# Nanobody substitutions against a pyridoxamine 5'-phosphate oxidase family protein

The target is a pyridoxamine 5'-phosphate oxidase family protein from a Chloroflexota bacterium.

Target sequence: MSNRLATAKNIWVATVRPDGRPHLAPVWFVTANGHWYFVTDPKSVKARNLHSNSRMALSLEDGNDPLVVEGEASPVQPSVEVIRLFKEKYDWDITTDTQYSKVYEVRVSRHLMGKE

Starting nanobody: QVQLQESGGGLVQAGGSLRLSCAASGTISSADRMGWYRQAPGKEREFVATISSVGTAKYADSVKGRFTISRDNAKNTVYLQMNSLKPEDTAVYYCAVRPRNPDGVDDEVDYWGQGTQVTVSS

Here is the predicted structure of the unmutated complex.
Amino acid sequence: MSNRLATAKNIWVATVRPDGRPHLAPVWFVTANGHWYFVTDPKSVKARNLHSNSRMALSLEDGNDPLVVEGEASPVQPSVEVIRLFKEKYDWDITTDTQYSKVYEVRVSRHLMGKE
Amino acid sequence: QVQLQESGGGLVQAGGSLRLSCAASGTISSADRMGWYRQAPGKEREFVATISSVGTAKYADSVKGRFTISRDNAKNTVYLQMNSLKPEDTAVYYCAVRPRNPDGVDDEVDYWGQGTQVTVSS
Repeated sequence: MSNRLATAKNIWVATVRPDGRPHLAPVWFVTANGHWYFVTDPKSVKARNLHSNSRMALSLEDGNDPLVVEGEASPVQPSVEVIRLFKEKYDWDITTDTQYSKVYEVRVSRHLMGKE
Repeated sequence: QVQLQESGGGLVQAGGSLRLSCAASGTISSADRMGWYRQAPGKEREFVATISSVGTAKYADSVKGRFTISRDNAKNTVYLQMNSLKPEDTAVYYCAVRPRNPDGVDDEVDYWGQGTQVTVSS
């Protein structure tokens, strides 16, 4: 359970444009304390979508062993633990990144498919 | 766009040392790895060393123990300290930035410097 979240490279994040059209993109992620975290460019379509509508869904990549959740994504300052998890999983210090500078916390509201 | 400028190459006697620098201009993600490659005349470009923003370094077997890569994230600069140089190290050394894709942006083109010549005389 925890191993596939530690080893899975991407989640796919579904967001909604202001006109209602869907958007889907993969991001790197970590999980901590029941929440999911990803980092993106503040100028990205997904960041703009989440500014106007924080509702979203996410999925792991393997449809044969799916994990799909709905939730709300809010920008946060990452905790020391989240920073450490990105270093461990991706060999990446998110605190020095000026391009991928917006950290989202996803608070899950529903599990649609699968187990963590 | 990222532009890379190498410096520090030159002519050195076998057993000597050189320190290469590569300054990156433009926006570099700390998710990207920075590194060094080299190309000797008539050979394919080969990997020398790479380093991540957390300092994780990897080396080609032929340079382990002699070369040290380091990175200054605040200056977007990568360095290669080359000690115990051998004539076989003679090559053009290229700085590279290897993008990774943390947020689904399809921008995976490597960036390369112009290269700096290192010549090791016997």

The target's site combines loop aromatics (Trp28, Trp92, Tyr100) and aspartates (Asp91, Asp93, Asp97) with strand residues Pro26 and Thr40 and helical Lys46 and Thr96. Numbering is sequential along each chain, not by antibody convention.

All structures and outcomes here are model predictions, so experiments might show otherwise. Each mutant is built on and compared with the template, the best design so far.

## Ser53→Tyr/Arg98→Ile/Asp107→Pro

In the binder's CDR2, Ser53 hydrogen-bonds to the backbone of target Asp93; CDR3's Arg98 and Asp107 make no lasting contact. Together, the substitutions raise predicted affinity, and this mutant becomes the template.

Tyr53 rests against target Thr96, while binder Thr27 and Val54 lose their packing on target Gln99 and Trp92, respectively. The ring may bury more surface, but its contribution is not isolated.

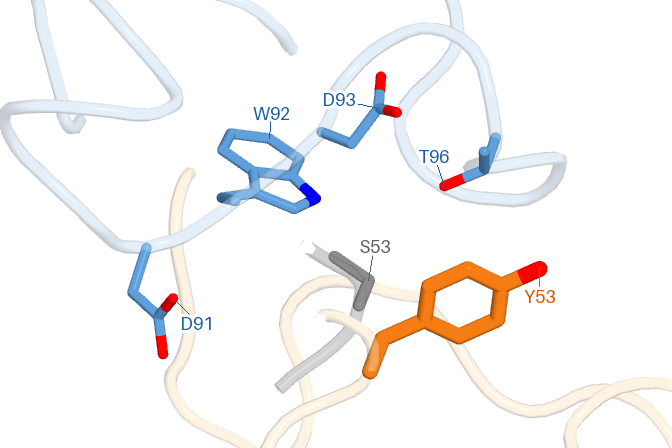
Ser53→Tyr, with the old side chain gray, the new one orange, and target Asp91, Trp92, Asp93 and Thr96 blue. These views use one predicted model apiece and draw its polar contacts as dashes; a bond that most other predictions lack is treated as absent in the text.

## Ser30→Thr/Arg33→Ile

In CDR1, Ser30 hydrogen-bonds to target Trp92, Asp93, Thr96 and Asp97, and Arg33 forms a salt bridge with target Asp91. The pair renders the modelled binder stickier and is carried forward.

Thr30 keeps those bonds except the one to target Thr96, which now bonds to binder Tyr53. Ile33 makes no stable contact, so the salt bridge appears dispensable. Threonine may stiffen the loop while preserving the hydroxyl.

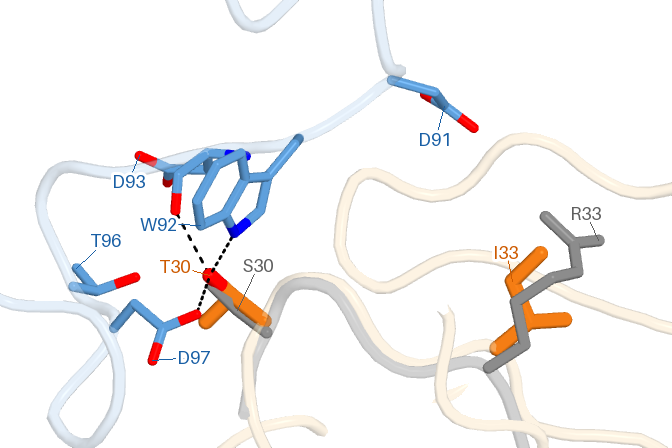
Ser30→Thr/Arg33→Ile beside target Asp91, Trp92, Thr96 and Asp97.

## Thr30→Ile/Arg100→Val/Pro102→Leu

Binder Thr30 bonds to target Trp92 and Asp97. In CDR3, Arg100 bonds to the backbone of target Tyr90 and Asp91, and Pro102 nestles among the target's aromatics. The predicted effect on the binder's hold: far looser.

No reliable pose emerges. Lost hydrogen bonds and the missing proline ring could all contribute.

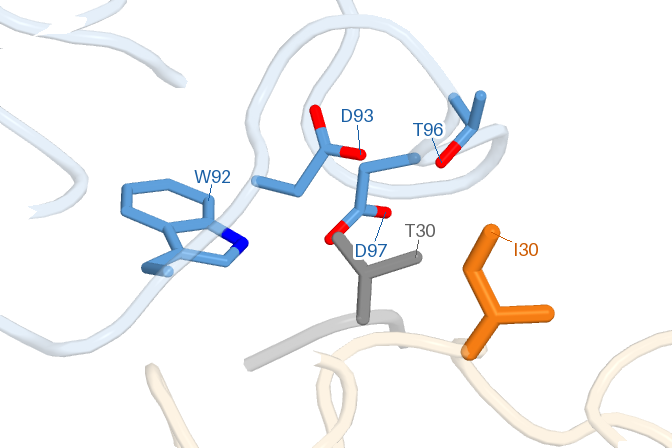
Thr30→Ile overlaid on the template pose, with target Trp92 and Asp97.

## Ser52→Ala/Thr56→Gly

Both CDR2 hydroxyls hydrogen-bond to target Asp91. With these substitutions, the computed complex seems far more loosely bound.

Ala52 merely packs against that aspartate and Gly56 grazes it, while binder Ser29 loses its contacts. The carboxylate probably needs hydrogen-bond donors to offset its burial.

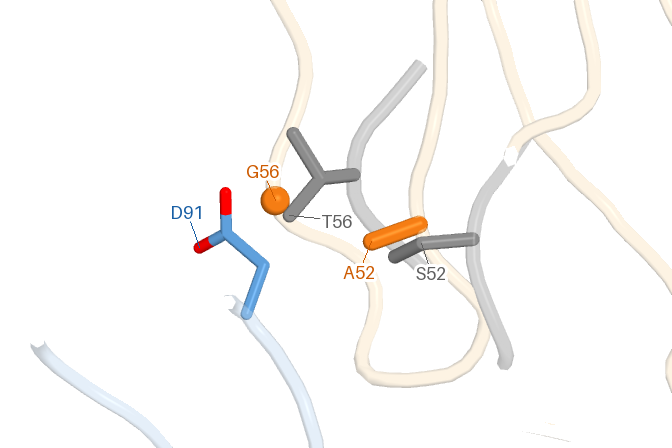
Ser52→Ala/Thr56→Gly beside target Asp91.

## Thr30→Ser/Gly104→Ser

Binder Thr30 bonds to target Trp92 and Asp97; CDR3's Gly104 pairs backbone to backbone with target Pro26. Swapping in serines is expected to leave a much weaker binder.

The pose is uncertain. Earlier designs accommodate Ser30, so suspicion falls on position 104, where a side chain may crowd the backbone pairing.

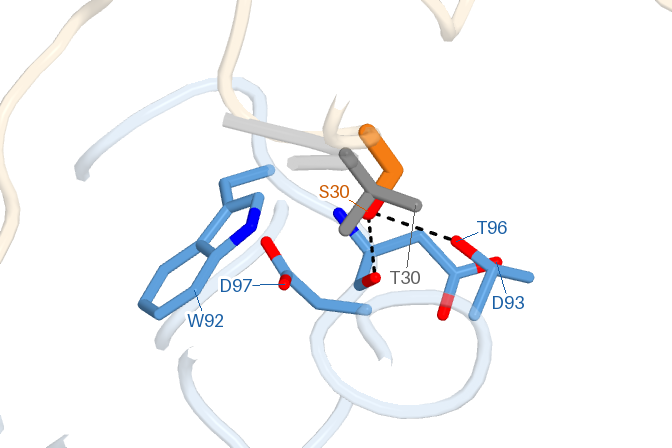
Thr30→Ser beside target Trp92, Asp93, Thr96 and Asp97.

## Ser29→Pro/Tyr53→Ser/Arg100→Tyr

CDR1's Ser29 bonds to target Asp97, binder Tyr53 bonds to target Thr96, and binder Arg100 lies against target Trp28. This combination sharply lowers predicted affinity.

The mutant cannot be placed reliably. Proline lacks serine's hydroxyl, and tyrosine probably cannot reproduce arginine's bonds to the target backbone.

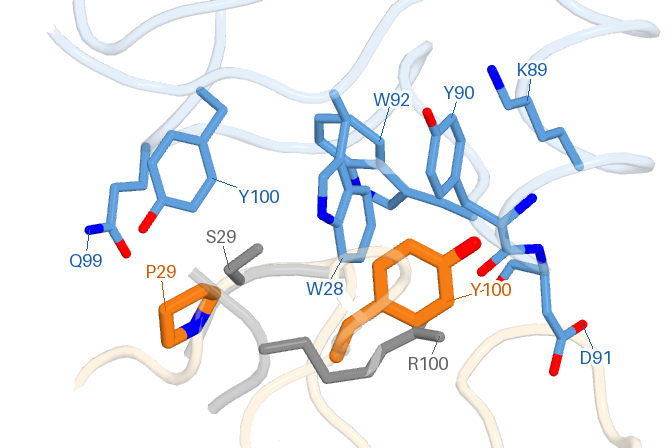
Ser29→Pro/Arg100→Tyr overlaid on the template pose, with target Trp28, Tyr90, Asp91 and Tyr100.

## Thr27→Asn/Ser52→Gln/Gly104→Thr

Binder Thr27 brushes target Gln99, while Ser52 and Gly104 bond to target Asp91 and Pro26, respectively. The substitutions render the modelled binder far less sticky.

Its contacts are unresolved. Glutamine may overshoot the aspartate, and threonine may strain CDR3.

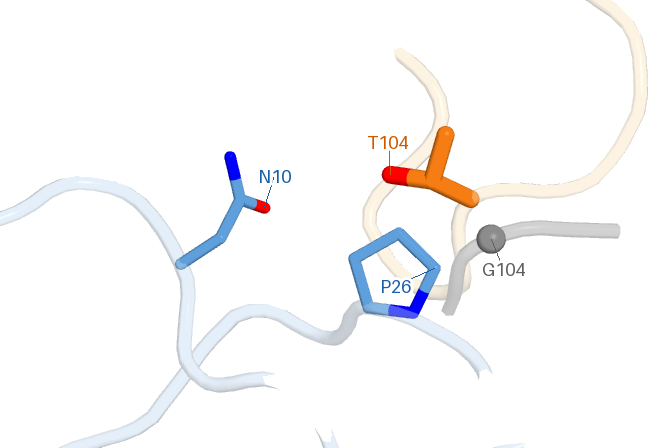
Gly104→Thr beside target Asn10 and Pro26.

## Ala31→Leu/Pro102→Tyr

CDR1's Ala31 touches target Trp92, and binder Pro102 fits against target Trp28, Trp92 and Tyr100. The computed effect on the grip: much looser.

No dependable pose is found. Both replacements are larger and may overfill the space around the aromatic rings.

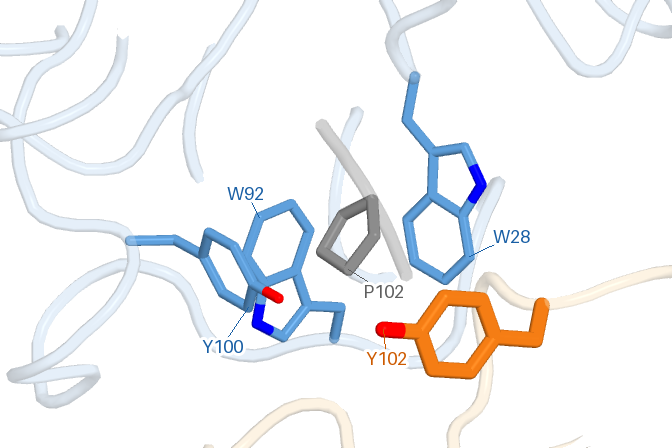
Pro102→Tyr overlaid on the template pose, with target Trp28, Trp92 and Tyr100.

## Thr30→Ile/Ser52→Pro

Binder Thr30 and Ser52 bond to target Asp97 and Asp91, respectively. With this pair, the predicted complex seems far more loosely bound.

The binder's placement is unclear. Both hydroxyls disappear, plausibly leaving acidic groups short of partners.

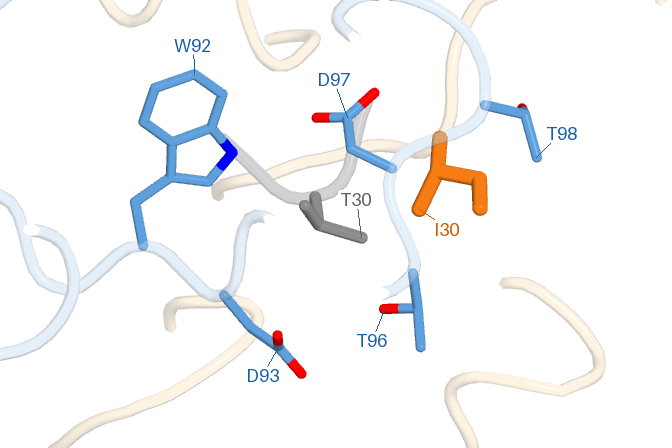
Thr30→Ile overlaid on the template pose, with target Trp92, Asp97 and Thr98.

## Thr30→Trp/Val54→Tyr

Binder Thr30 sits against target Thr96 and Asp97; CDR2's Val54 contacts target Lys87, Asp91 and Asp93. Swapping in aromatics is predicted to leave a far weaker binder.

There is no trustworthy pose, but the rings may be too large for these positions.

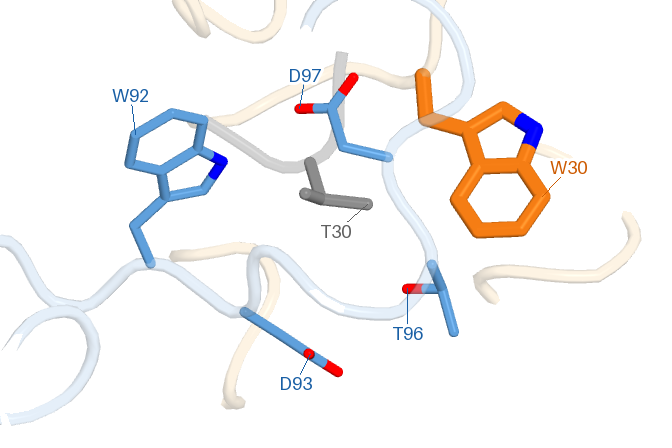
Thr30→Trp overlaid on the template pose, with target Trp92, Thr96 and Asp97.

## Ser29→Arg/Ala31→Ser

Binder Ser29 bonds to target Asp97 and leans on target Tyr100; binder Ala31 touches target Trp92. These substitutions lower predicted affinity.

Arg29 bonds to target Tyr100 instead of Asp97, and Ser31 contacts target Trp28 and Trp92. Binder Thr30 loses its backbone-mediated bonds, suggesting that CDR1 shifts. The added positive charge gains no salt bridge.

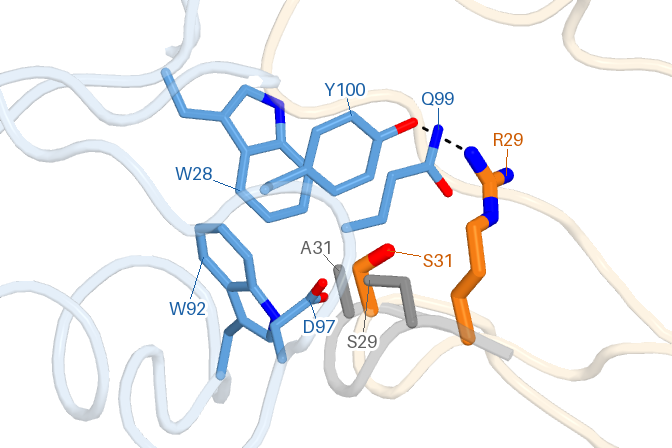
Ser29→Arg/Ala31→Ser beside target Trp28, Trp92, Asp97 and Tyr100.

## Ser29→Ile/Gly104→Phe

Binder Ser29 and Gly104 bond to target Asp97 and Pro26, respectively. The hydrophobic replacements render the modelled binder much less sticky.

No pose is convincing. Isoleucine's side chain cannot donate a hydrogen bond, and phenylalanine may obstruct CDR3's approach.

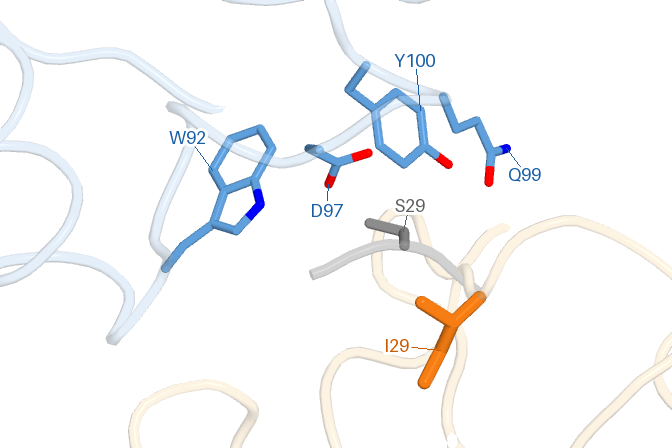
Ser29→Ile overlaid on the template pose, with target Asp97 and Tyr100.

## Ser29→Tyr/Gly104→Leu

The same binder partners of target Asp97 and Pro26 change here. The expected effect on the hold: far looser.

The geometry is again uncertain. Serine, threonine, phenylalanine and leucine at binder position 104 all accompany large predicted losses, suggesting a need for glycine, although none is tested alone.

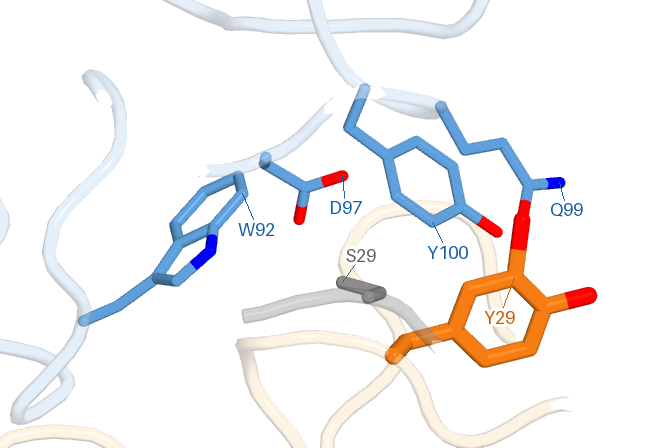
Ser29→Tyr beside target Trp92, Asp97, Gln99 and Tyr100.

## Pro102→Thr/Asp103→Gly

Binder Pro102 pairs its backbone with target Trp28. Neighbouring Asp103 bonds to target Thr40 and Asp41 and forms a salt bridge with target Lys46. With both replaced, the computed complex seems much more loosely bound.

No clear pose remains. Removing the carboxylate and making the loop more flexible could each be costly.

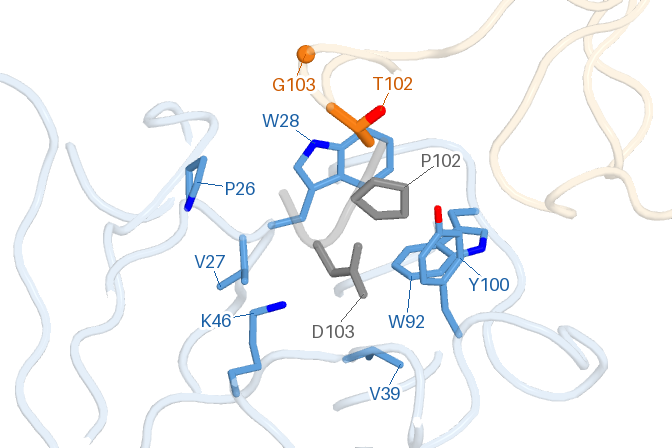
Pro102→Thr/Asp103→Gly overlaid on the template pose, with target Trp28, Lys46, Trp92 and Tyr100.

## Ala31→Ser/Val105→Gly

Binder Ala31 touches target Trp92, and CDR3's Val105 skims target Ser44 and Lys46. Swapping in serine and glycine is predicted to leave a stronger binder, which becomes the template.

Ser31 keeps the tryptophan contact and Gly105 has no persistent partner, so the contacts do not explain the gain. Ser31's acceptance here hints that Arg29 was the liability in their earlier pairing.

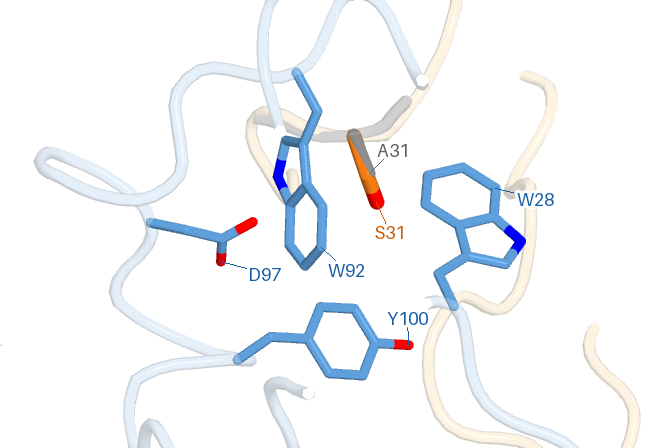
Ala31→Ser beside target Trp28, Trp92, Asp97 and Tyr100.

## Ser52→Pro/Thr56→Ser

Both binder residues bond to target Asp91. The substitutions greatly lower predicted affinity.

The pose is unreliable. Ser56 retains a hydroxyl, so Pro52, which removes one and constrains the backbone, is the likelier cause.

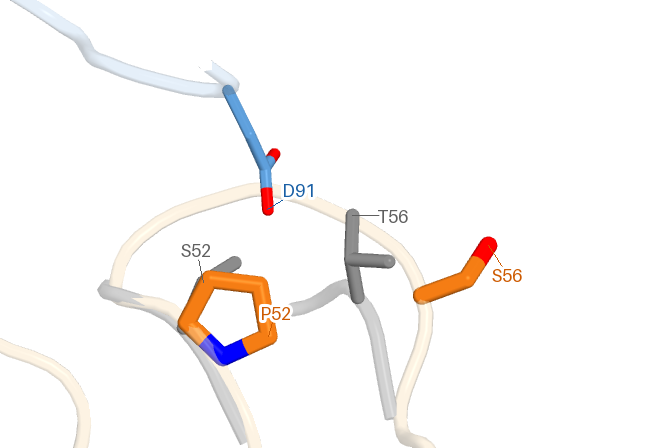
Ser52→Pro/Thr56→Ser overlaid on the template pose, with target Asp91.

## Ser31→Leu/Asn101→Tyr/Pro102→Ile

Binder Ser31 and Pro102 lie against target Trp92, while binder Asn101 grazes target Trp28 and Tyr100. The changes render the modelled binder far less sticky.

New contacts cannot be assigned, but crowding at the aromatic cluster is again plausible.

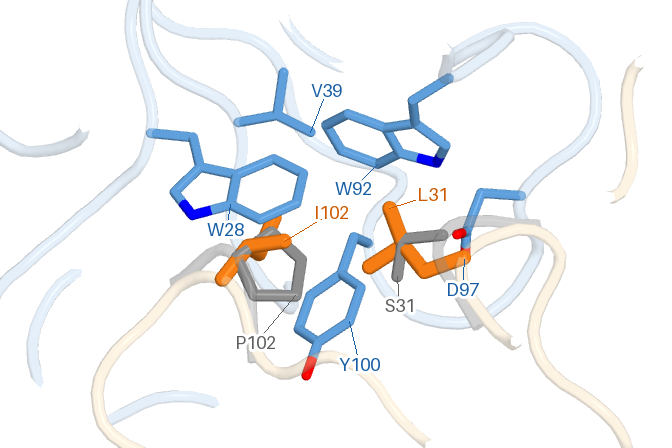
Ser31→Leu/Pro102→Ile beside target Trp28, Trp92 and Tyr100.

## The resulting design and its interface

The best design carries Ser30→Thr/Ala31→Ser/Arg33→Ile/Ser53→Tyr/Arg98→Ile/Val105→Gly/Asp107→Pro. Its predicted binding is far better than the starting nanobody's, and its interface is modelled with confidence.

Final sequence: QVQLQESGGGLVQAGGSLRLSCAASGTISTSDIMGWYRQAPGKEREFVATISYVGTAKYADSVKGRFTISRDNAKNTVYLQMNSLKPEDTAVYYCAVIPRNPDGGDPEVDYWGQGTQVTVSS

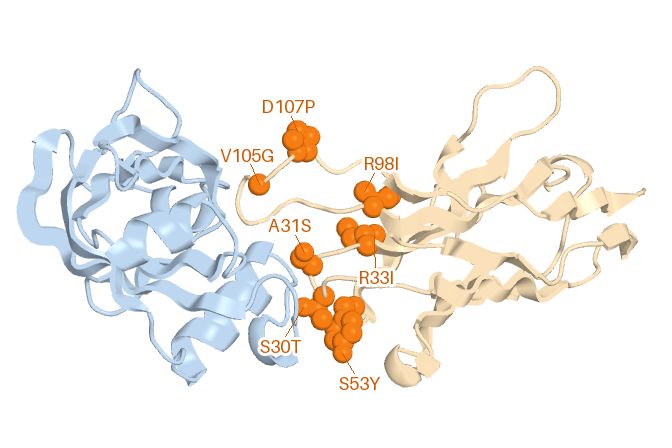
The final complex, with the target pale blue, the binder pale orange and the substituted side chains as orange spheres.

The predictions favor small hydroxyl-bearing residues facing the target's aspartates: binder Ser29 and Thr30 at Asp97, and binder Ser52 and Thr56 at Asp91. Binder position 31 stays small against target Trp92, while position 53 has room for tyrosine, which joins binder Val54 against target Asp93.

In CDR3, they favor Arg100 reaching the target backbone, compact Pro102 among the aromatics, acidic Asp103 at target Lys46, and Gly104 beside target Pro26. Because substitutions always come in groups, these preferences are inferences. On that basis, avoid stripping the binder's hydroxyls, adding bulk at positions 29–31 or 102, putting proline at 52, or giving 104 a side chain.